Editing a nanobody against a VOC family protein

The target is a VOC (vicinal oxygen chelate) family protein from a Planctomycetota bacterium, and the sequence used may be one domain of it.

Target sequence: MSYKLGSICHIEMAGGNIAEMKEFYARCFGWTFSPMNDTYEFFDAGNAQGALDSDAKPSHDGTVLVLACEDVEAKLKEIEADGCKVLKPKTEIGGDHGWYGYFEDPAGNKMGVWQPKGE

The binder is a 119-residue nanobody with the starting sequence: QVQLQESGGGLVQAGGSLRLSCAASGSTSSINIMGWYRQAPGKLRELVAAIHSDGSTNYADSVKGRFTISRDNAKNTVYLQMNSLKAEDTAVYYCNAIVYNEVPLRWYWGQGTQVTVSS

The site on the target includes strand residues Thr32 to Met36 and Phe42 to Asp44, helix residues Ala26 and Arg27, and loop residues Met1, Tyr3, Cys9, His10, Gly30, Gln49 and Gly50. Numbering is sequential along each chain and follows no antibody scheme. All structures and outcomes here come from computation, and none is measured in an assay. Each variant is made from, and compared with, the best design so far, called the working design. The starting nanobody fills that role first, although it cannot be placed on the target with confidence.

Following Asn58→Ser/Ile98→Ala, the nanobody is predicted to bind the target more weakly. The edits shorten one side chain in the binder's CDR2 loop and another in CDR3. Neither design has a reliable placement, so no particular contact explains the difference, and both edits are dropped.

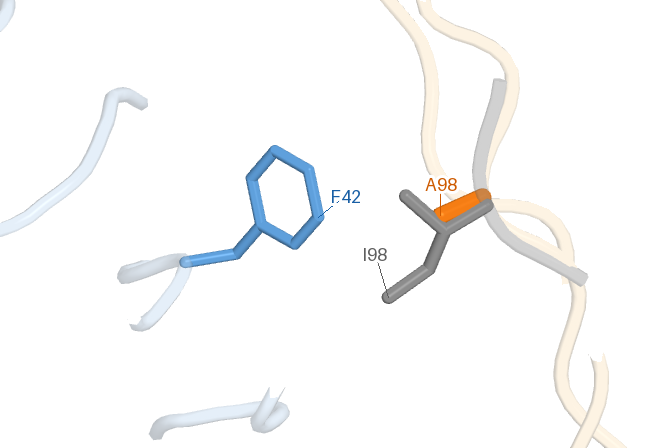
Ile98→Ala near target Phe42, with the old binder laid onto the new pose; in the close-ups the old side chain is gray, the new one orange and target residues blue. In every panel, a dashed line is a polar contact in that particular model; the text counts only contacts that most of the models share.

What Asn58→Tyr/Leu105→Glu does to predicted binding is strengthen it, and a defined complex now emerges. In CDR2, Tyr58 rests against target Pro35, a common pairing of an aromatic ring with proline. In CDR3, Glu105 hydrogen-bonds to target His10 and Gln49, lies against both and against Phe42, and also bonds to Gln49 through its own backbone. A carboxylate can accept hydrogen bonds that leucine's side chain cannot, which plausibly suits this polar spot. The two contributions are not separated, and both edits enter the working design.

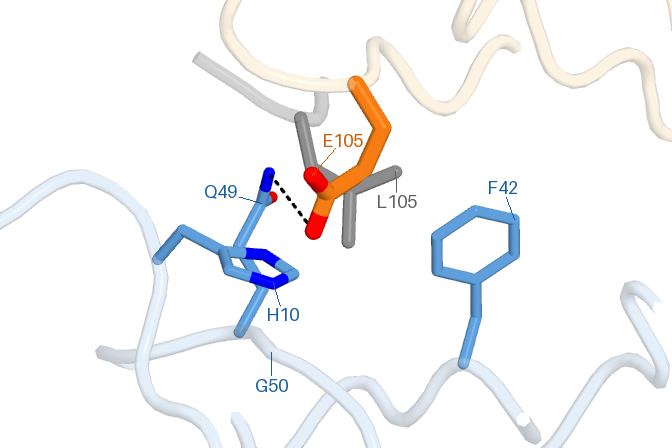
Leu105→Glu with target His10, Phe42, Gln49 and Gly50.

His52→Lys/Ile98→Met likely favors complex formation. In CDR2, His52 hydrogen-bonds to the backbone of target Pro35, whereas Lys52 bonds to the backbone of Met36, and each lies against Met36. In CDR3, Met98 keeps the contact that isoleucine makes with target Phe42 and adds Ser34, while binder Ile33 loses touch with Phe42. Longer, more flexible side chains may fit these strands better, though either edit could account for the gain. Both are carried forward.

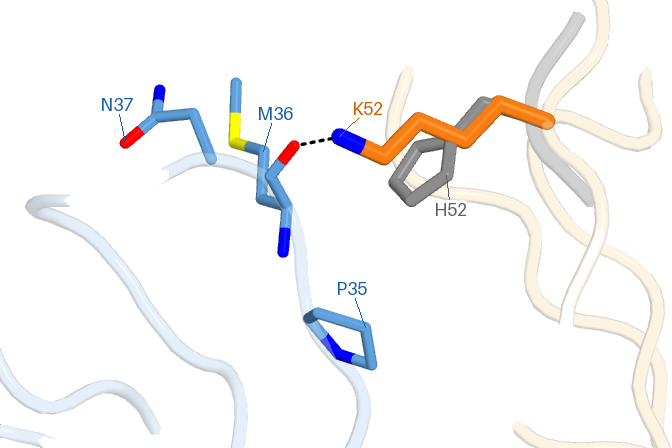
His52→Lys with target Pro35, Met36 and Asn37.

Following Ser56→Thr, the binder is expected to hold the target more strongly. Neither residue at this CDR2 position makes a persistent contact with the target, so the interface does not explain the gain. The extra methyl group might influence the shape of the loop. Thr56 joins the working design.

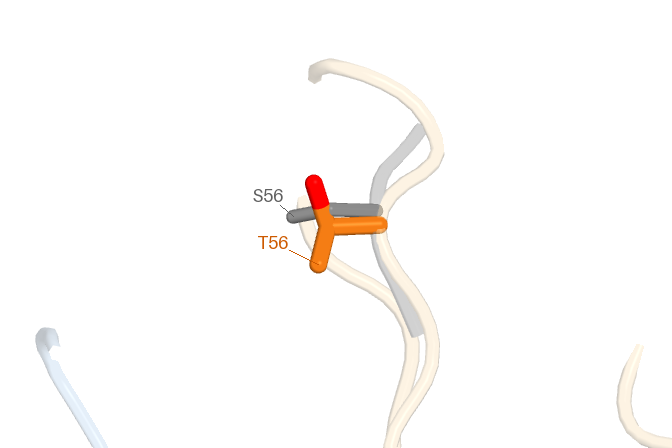
Ser56→Thr, with no target residue close enough to be drawn.

The modelled effect of Glu105→Ile is to weaken binding sharply, and the nanobody no longer has a dependable position on the target. In the working design, Glu105 hydrogen-bonds to target His10 and Gln49 and to the backbone of Gly50. Isoleucine offers a branched hydrocarbon with no polar group. Because this edit is made alone, it shows that the complex depends on position 105, most likely through the hydrogen bonds of the glutamate. Glu105 stays.

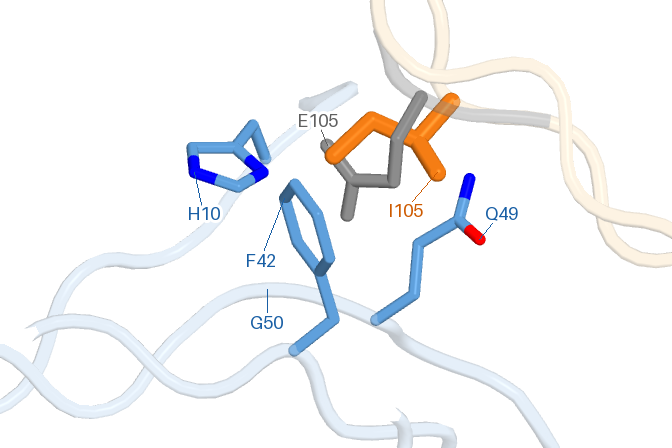
Glu105→Ile with target His10, Phe42, Gln49 and Gly50.

Lys52→Glu/Tyr100→Val likely disfavors complex formation to a large degree, leaving no well-defined complex. Lys52 bonds to the backbone of target Met36, and a glutamate cannot replace it as a hydrogen-bond donor. Tyr100, in CDR3, covers target Met36 and Phe42 with a ring much larger than valine. Either loss could be responsible, and neither edit is kept.

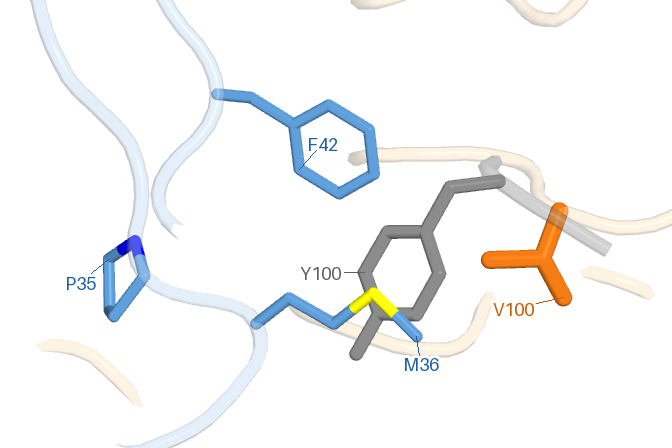
Tyr100→Val near target Pro35, Met36 and Phe42, with the variant laid onto the earlier design's pose.

Following Asn96→Phe, predicted binding is far weaker and the binder's placement becomes uncertain. Asn96 sits at the base of CDR3 and only grazes target Ser34, so there is little direct contact to lose. One inference is that a bulky ring does not fit here and disturbs the loop or its approach to the target. The working design retains asparagine.

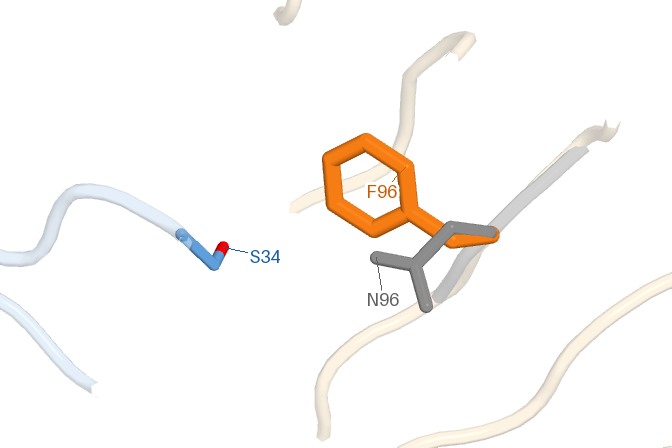
Asn96→Phe near target Ser34, with the variant laid onto the earlier design's pose.

What Lys52→Arg/Tyr100→Leu does to computed binding is weaken it greatly, with no reliable arrangement of the two proteins. Arginine preserves the positive charge that faces the backbone of target Met36, but its head group is broader. Leucine remains hydrophobic but lacks the flat ring that meets target Met36 and Phe42. General chemical similarity is evidently not enough at one or both positions, and the pair is discarded.

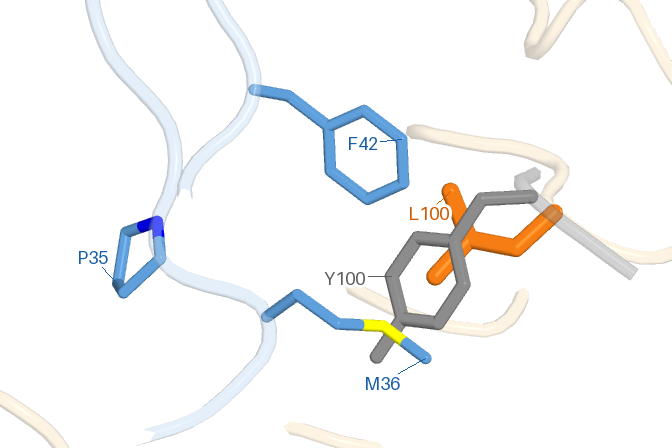
Tyr100→Leu with target Pro35, Met36 and Phe42.

Asn96→Tyr/Tyr100→Arg is predicted to disfavor complex formation strongly, and the model cannot settle on a placement. Tyrosine brings a large ring to position 96, near target Ser34, as phenylalanine did. Arginine puts a charge where Tyr100 meets the nonpolar side chains of target Met36 and Phe42. The ring at 96 might be enough to explain the result, so the variant says little about arginine itself. Neither edit is adopted.

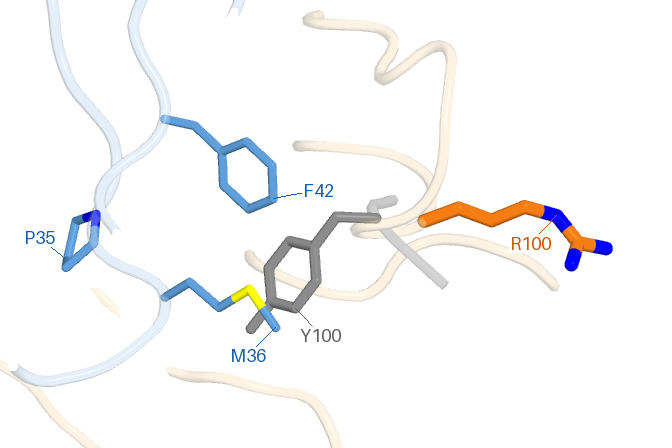
Tyr100→Arg with target Pro35, Met36 and Phe42.

Following Ile33→Leu/Val99→Ile, the nanobody is predicted to bind more strongly. In CDR1, Leu33 lies against target Pro35 just as isoleucine does, and CDR3 position 99 has no lasting target contact with either side chain. These unchanged contacts do not explain the improvement, which may come from a subtle adjustment in fit. Both edits pass into the working design.

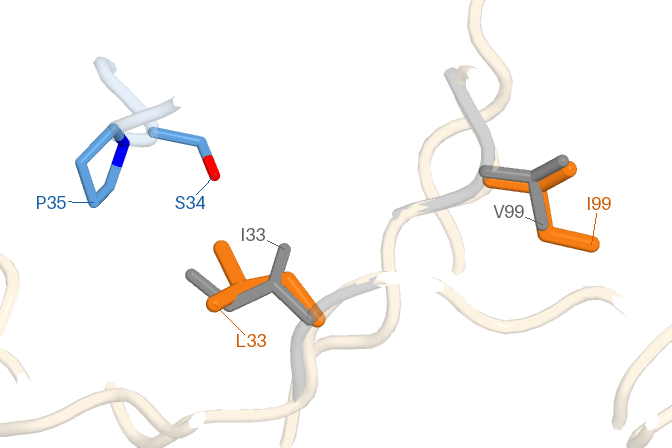
Ile33→Leu/Val99→Ile with target Ser34 and Pro35.

The expected effect of Tyr58→Phe/Trp107→Phe is to weaken binding considerably. Phe58 still meets target Pro35 but, lacking a hydroxyl, gives up the hydrogen bond that Tyr58 now makes to the Met36 backbone. In CDR3, Trp107 spans target Thr32, Phe33, Ser34, Phe42, Phe43 and Asp44, whereas the smaller Phe107 reaches only Phe42, Asp44 and Gln49.

The surrounding interface also shifts. Binder Tyr37 and Trp109 lose contact with target Thr32, and Glu105 loses a hydrogen bond to Gln49. In exchange, binder Leu33 touches target Ser34, Tyr37 hydrogen-bonds to it, and Arg45 meets Thr32. These new contacts apparently do not make up for the losses, although the cost cannot be divided between the edits. Tyr58 and Trp107 remain.

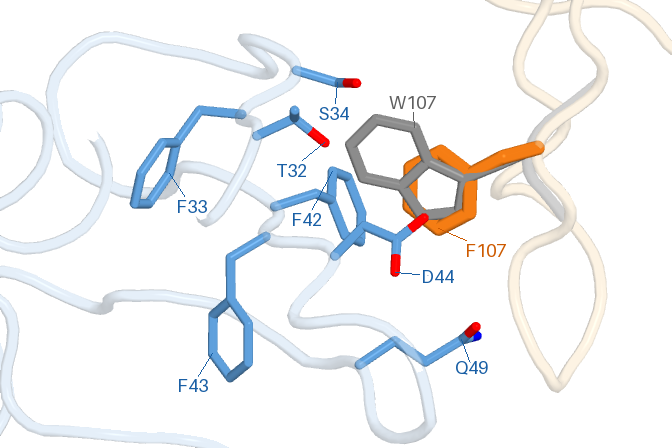
Trp107→Phe with target Thr32, Phe33, Ser34, Phe42, Phe43, Asp44 and Gln49.

Tyr100→Glu/Arg106→Tyr likely disfavors complex formation severely, and no trustworthy complex results. Glutamate replaces the ring on target Met36 and Phe42 with a negative charge, an unpromising match for a nonpolar patch. Arg106, in CDR3, only brushes target Met1 and Tyr3, but its replacement may contribute too. The working design is unchanged.

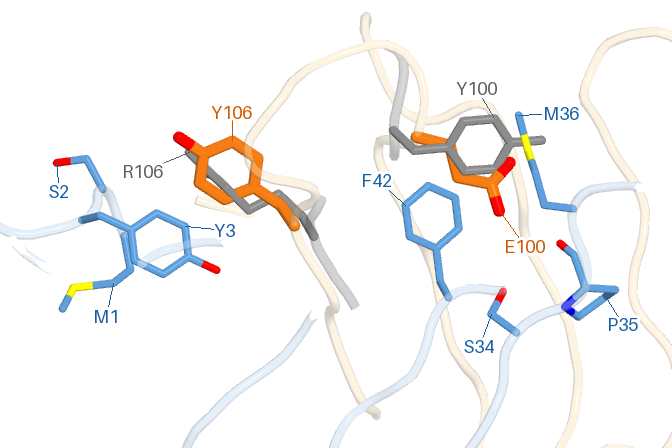
Tyr100→Glu/Arg106→Tyr with target Met1, Ser2, Tyr3, Ser34, Pro35, Met36 and Phe42.

Following Tyr100→Gly/Glu105→Ser, the binder is modelled to bind much more weakly and has no clear position on the target. Glycine removes the side chain that covers target Met36 and Phe42 and makes CDR3 more flexible. Serine is polar but probably too short to reproduce the bonds from Glu105 to target His10 and Gln49. Two sets of contacts are at stake together, and both edits are set aside.

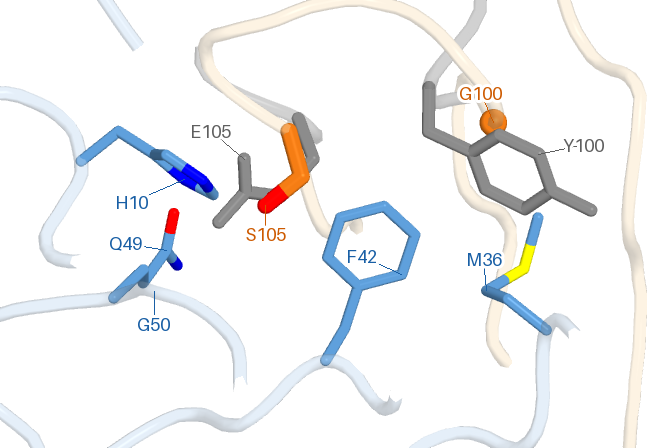
Tyr100→Gly/Glu105→Ser with target His10, Met36, Phe42, Gln49 and Gly50.

What Lys52→Ser does to predicted binding is weaken it. Lysine reaches the backbone of target Met36, while serine makes no consistent target contact. This single edit suggests that the hydrogen bond is useful and needs a long side chain. The cost is smaller than that of Glu105→Ile, and Lys52 is retained.

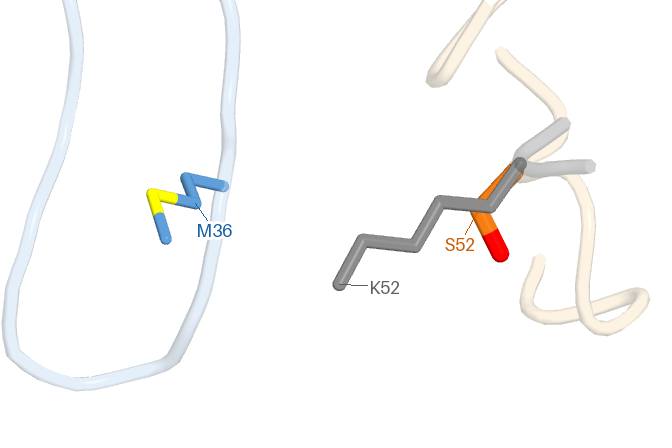
Lys52→Ser with target Met36.

Met98→Ile/Arg106→Tyr is expected to disfavor complex formation markedly. Met98 lies against target Ser34 and Phe42, but the restored isoleucine only skims Ser34. Tyr106 makes fuller contact than arginine with the start of the target chain, at Met1, Ser2 and Tyr3. Contact at that edge may be worth less than contact with Phe42, or the tyrosine may itself be unfavorable. Neither edit is carried forward.

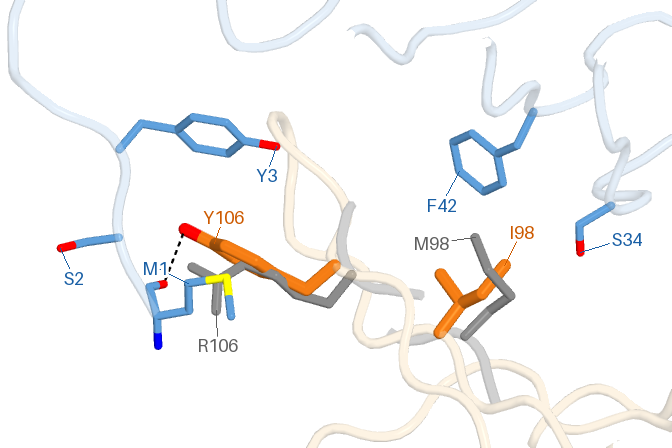
Met98→Ile/Arg106→Tyr with target Met1, Ser2, Tyr3, Ser34 and Phe42.

Following Leu33→Thr/Glu105→Asn, computed binding is far weaker and the complex loses its defined arrangement. Threonine offers less nonpolar surface than leucine to target Pro35. Asparagine can form hydrogen bonds, but it is shorter than glutamate and uncharged. Together with the isoleucine and serine variants, this is consistent with target His10 and Gln49 preferring a long acidic partner, though Thr33 may share the cost. Leu33 and Glu105 stay.

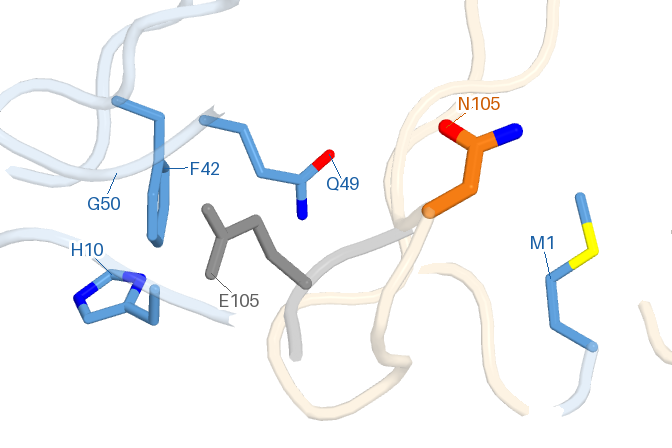
Glu105→Asn near target Met1, His10, Phe42, Gln49 and Gly50, with the variant laid onto the earlier design's pose.

The predicted effect of Lys52→Tyr/Arg106→Tyr is to weaken binding substantially. Tyr52 lies against target Met36 and bonds to the backbone of Pro35 instead of Met36, much as the original histidine did, while Tyr106 meets target Tyr3. Elsewhere, binder Leu44 gains contact with target Ala26, but Tyr58 leaves Pro35 and Glu105 loses a hydrogen bond to Gln49. The new rings appear to be accommodated at the expense of established contacts, and both are rejected. Every variant containing Tyr106 fares much worse, but none tests it alone.

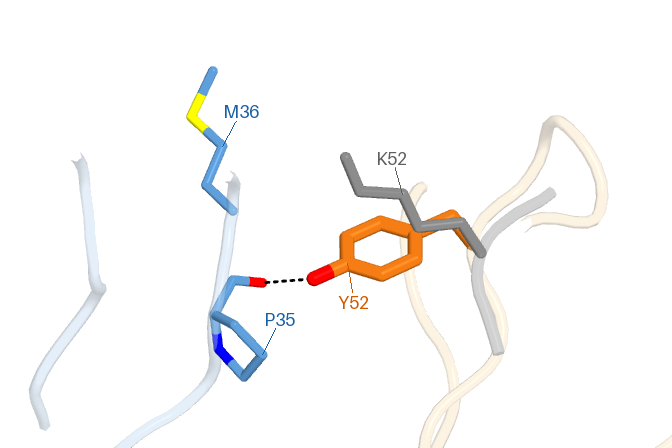
Lys52→Tyr with target Pro35 and Met36.

The best design overall carries Ile33→Leu/His52→Lys/Ser56→Thr/Asn58→Tyr/Ile98→Met/Val99→Ile/Leu105→Glu. It is predicted to bind far better than the starting nanobody, and its interface is modelled with moderate confidence.

Final sequence: QVQLQESGGGLVQAGGSLRLSCAASGSTSSINLMGWYRQAPGKLRELVAAIKSDGTTYYADSVKGRFTISRDNAKNTVYLQMNSLKAEDTAVYYCNAMIYNEVPERWYWGQGTQVTVSS

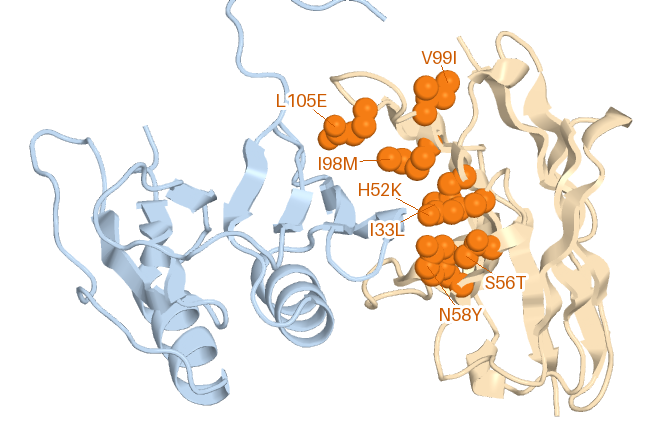
The whole final complex, with the target pale blue, the binder pale orange and side chains that differ from the start as orange spheres.

The predictions favor a binder that covers the target's strands with large aromatic and nonpolar side chains. Binder Trp107 spans the strands, and Met98 and Tyr100 join it around target Phe42, with Tyr100 also reaching Met36. Binder Leu33, Leu47 and Tyr58 gather around target Pro35. From the framework, Tyr37 and Trp109 meet target Thr32, Tyr37 bonds to the Phe33 backbone, and Leu44 touches Arg27. Pro104 in CDR3 rests against target Tyr3 and Cys9.

They also favor well-placed polar groups: a glutamate at binder position 105 for target His10 and Gln49, and a lysine at 52 and a tyrosine hydroxyl at 58 for the Met36 backbone. Single edits argue against isoleucine at 105, a short side chain at 52 and a bulky ring at 96, and they support threonine at 56 for reasons the contacts do not reveal. Paired edits argue, less directly, against replacing Tyr100 or Met98, shrinking Trp107, or placing tyrosine at 106.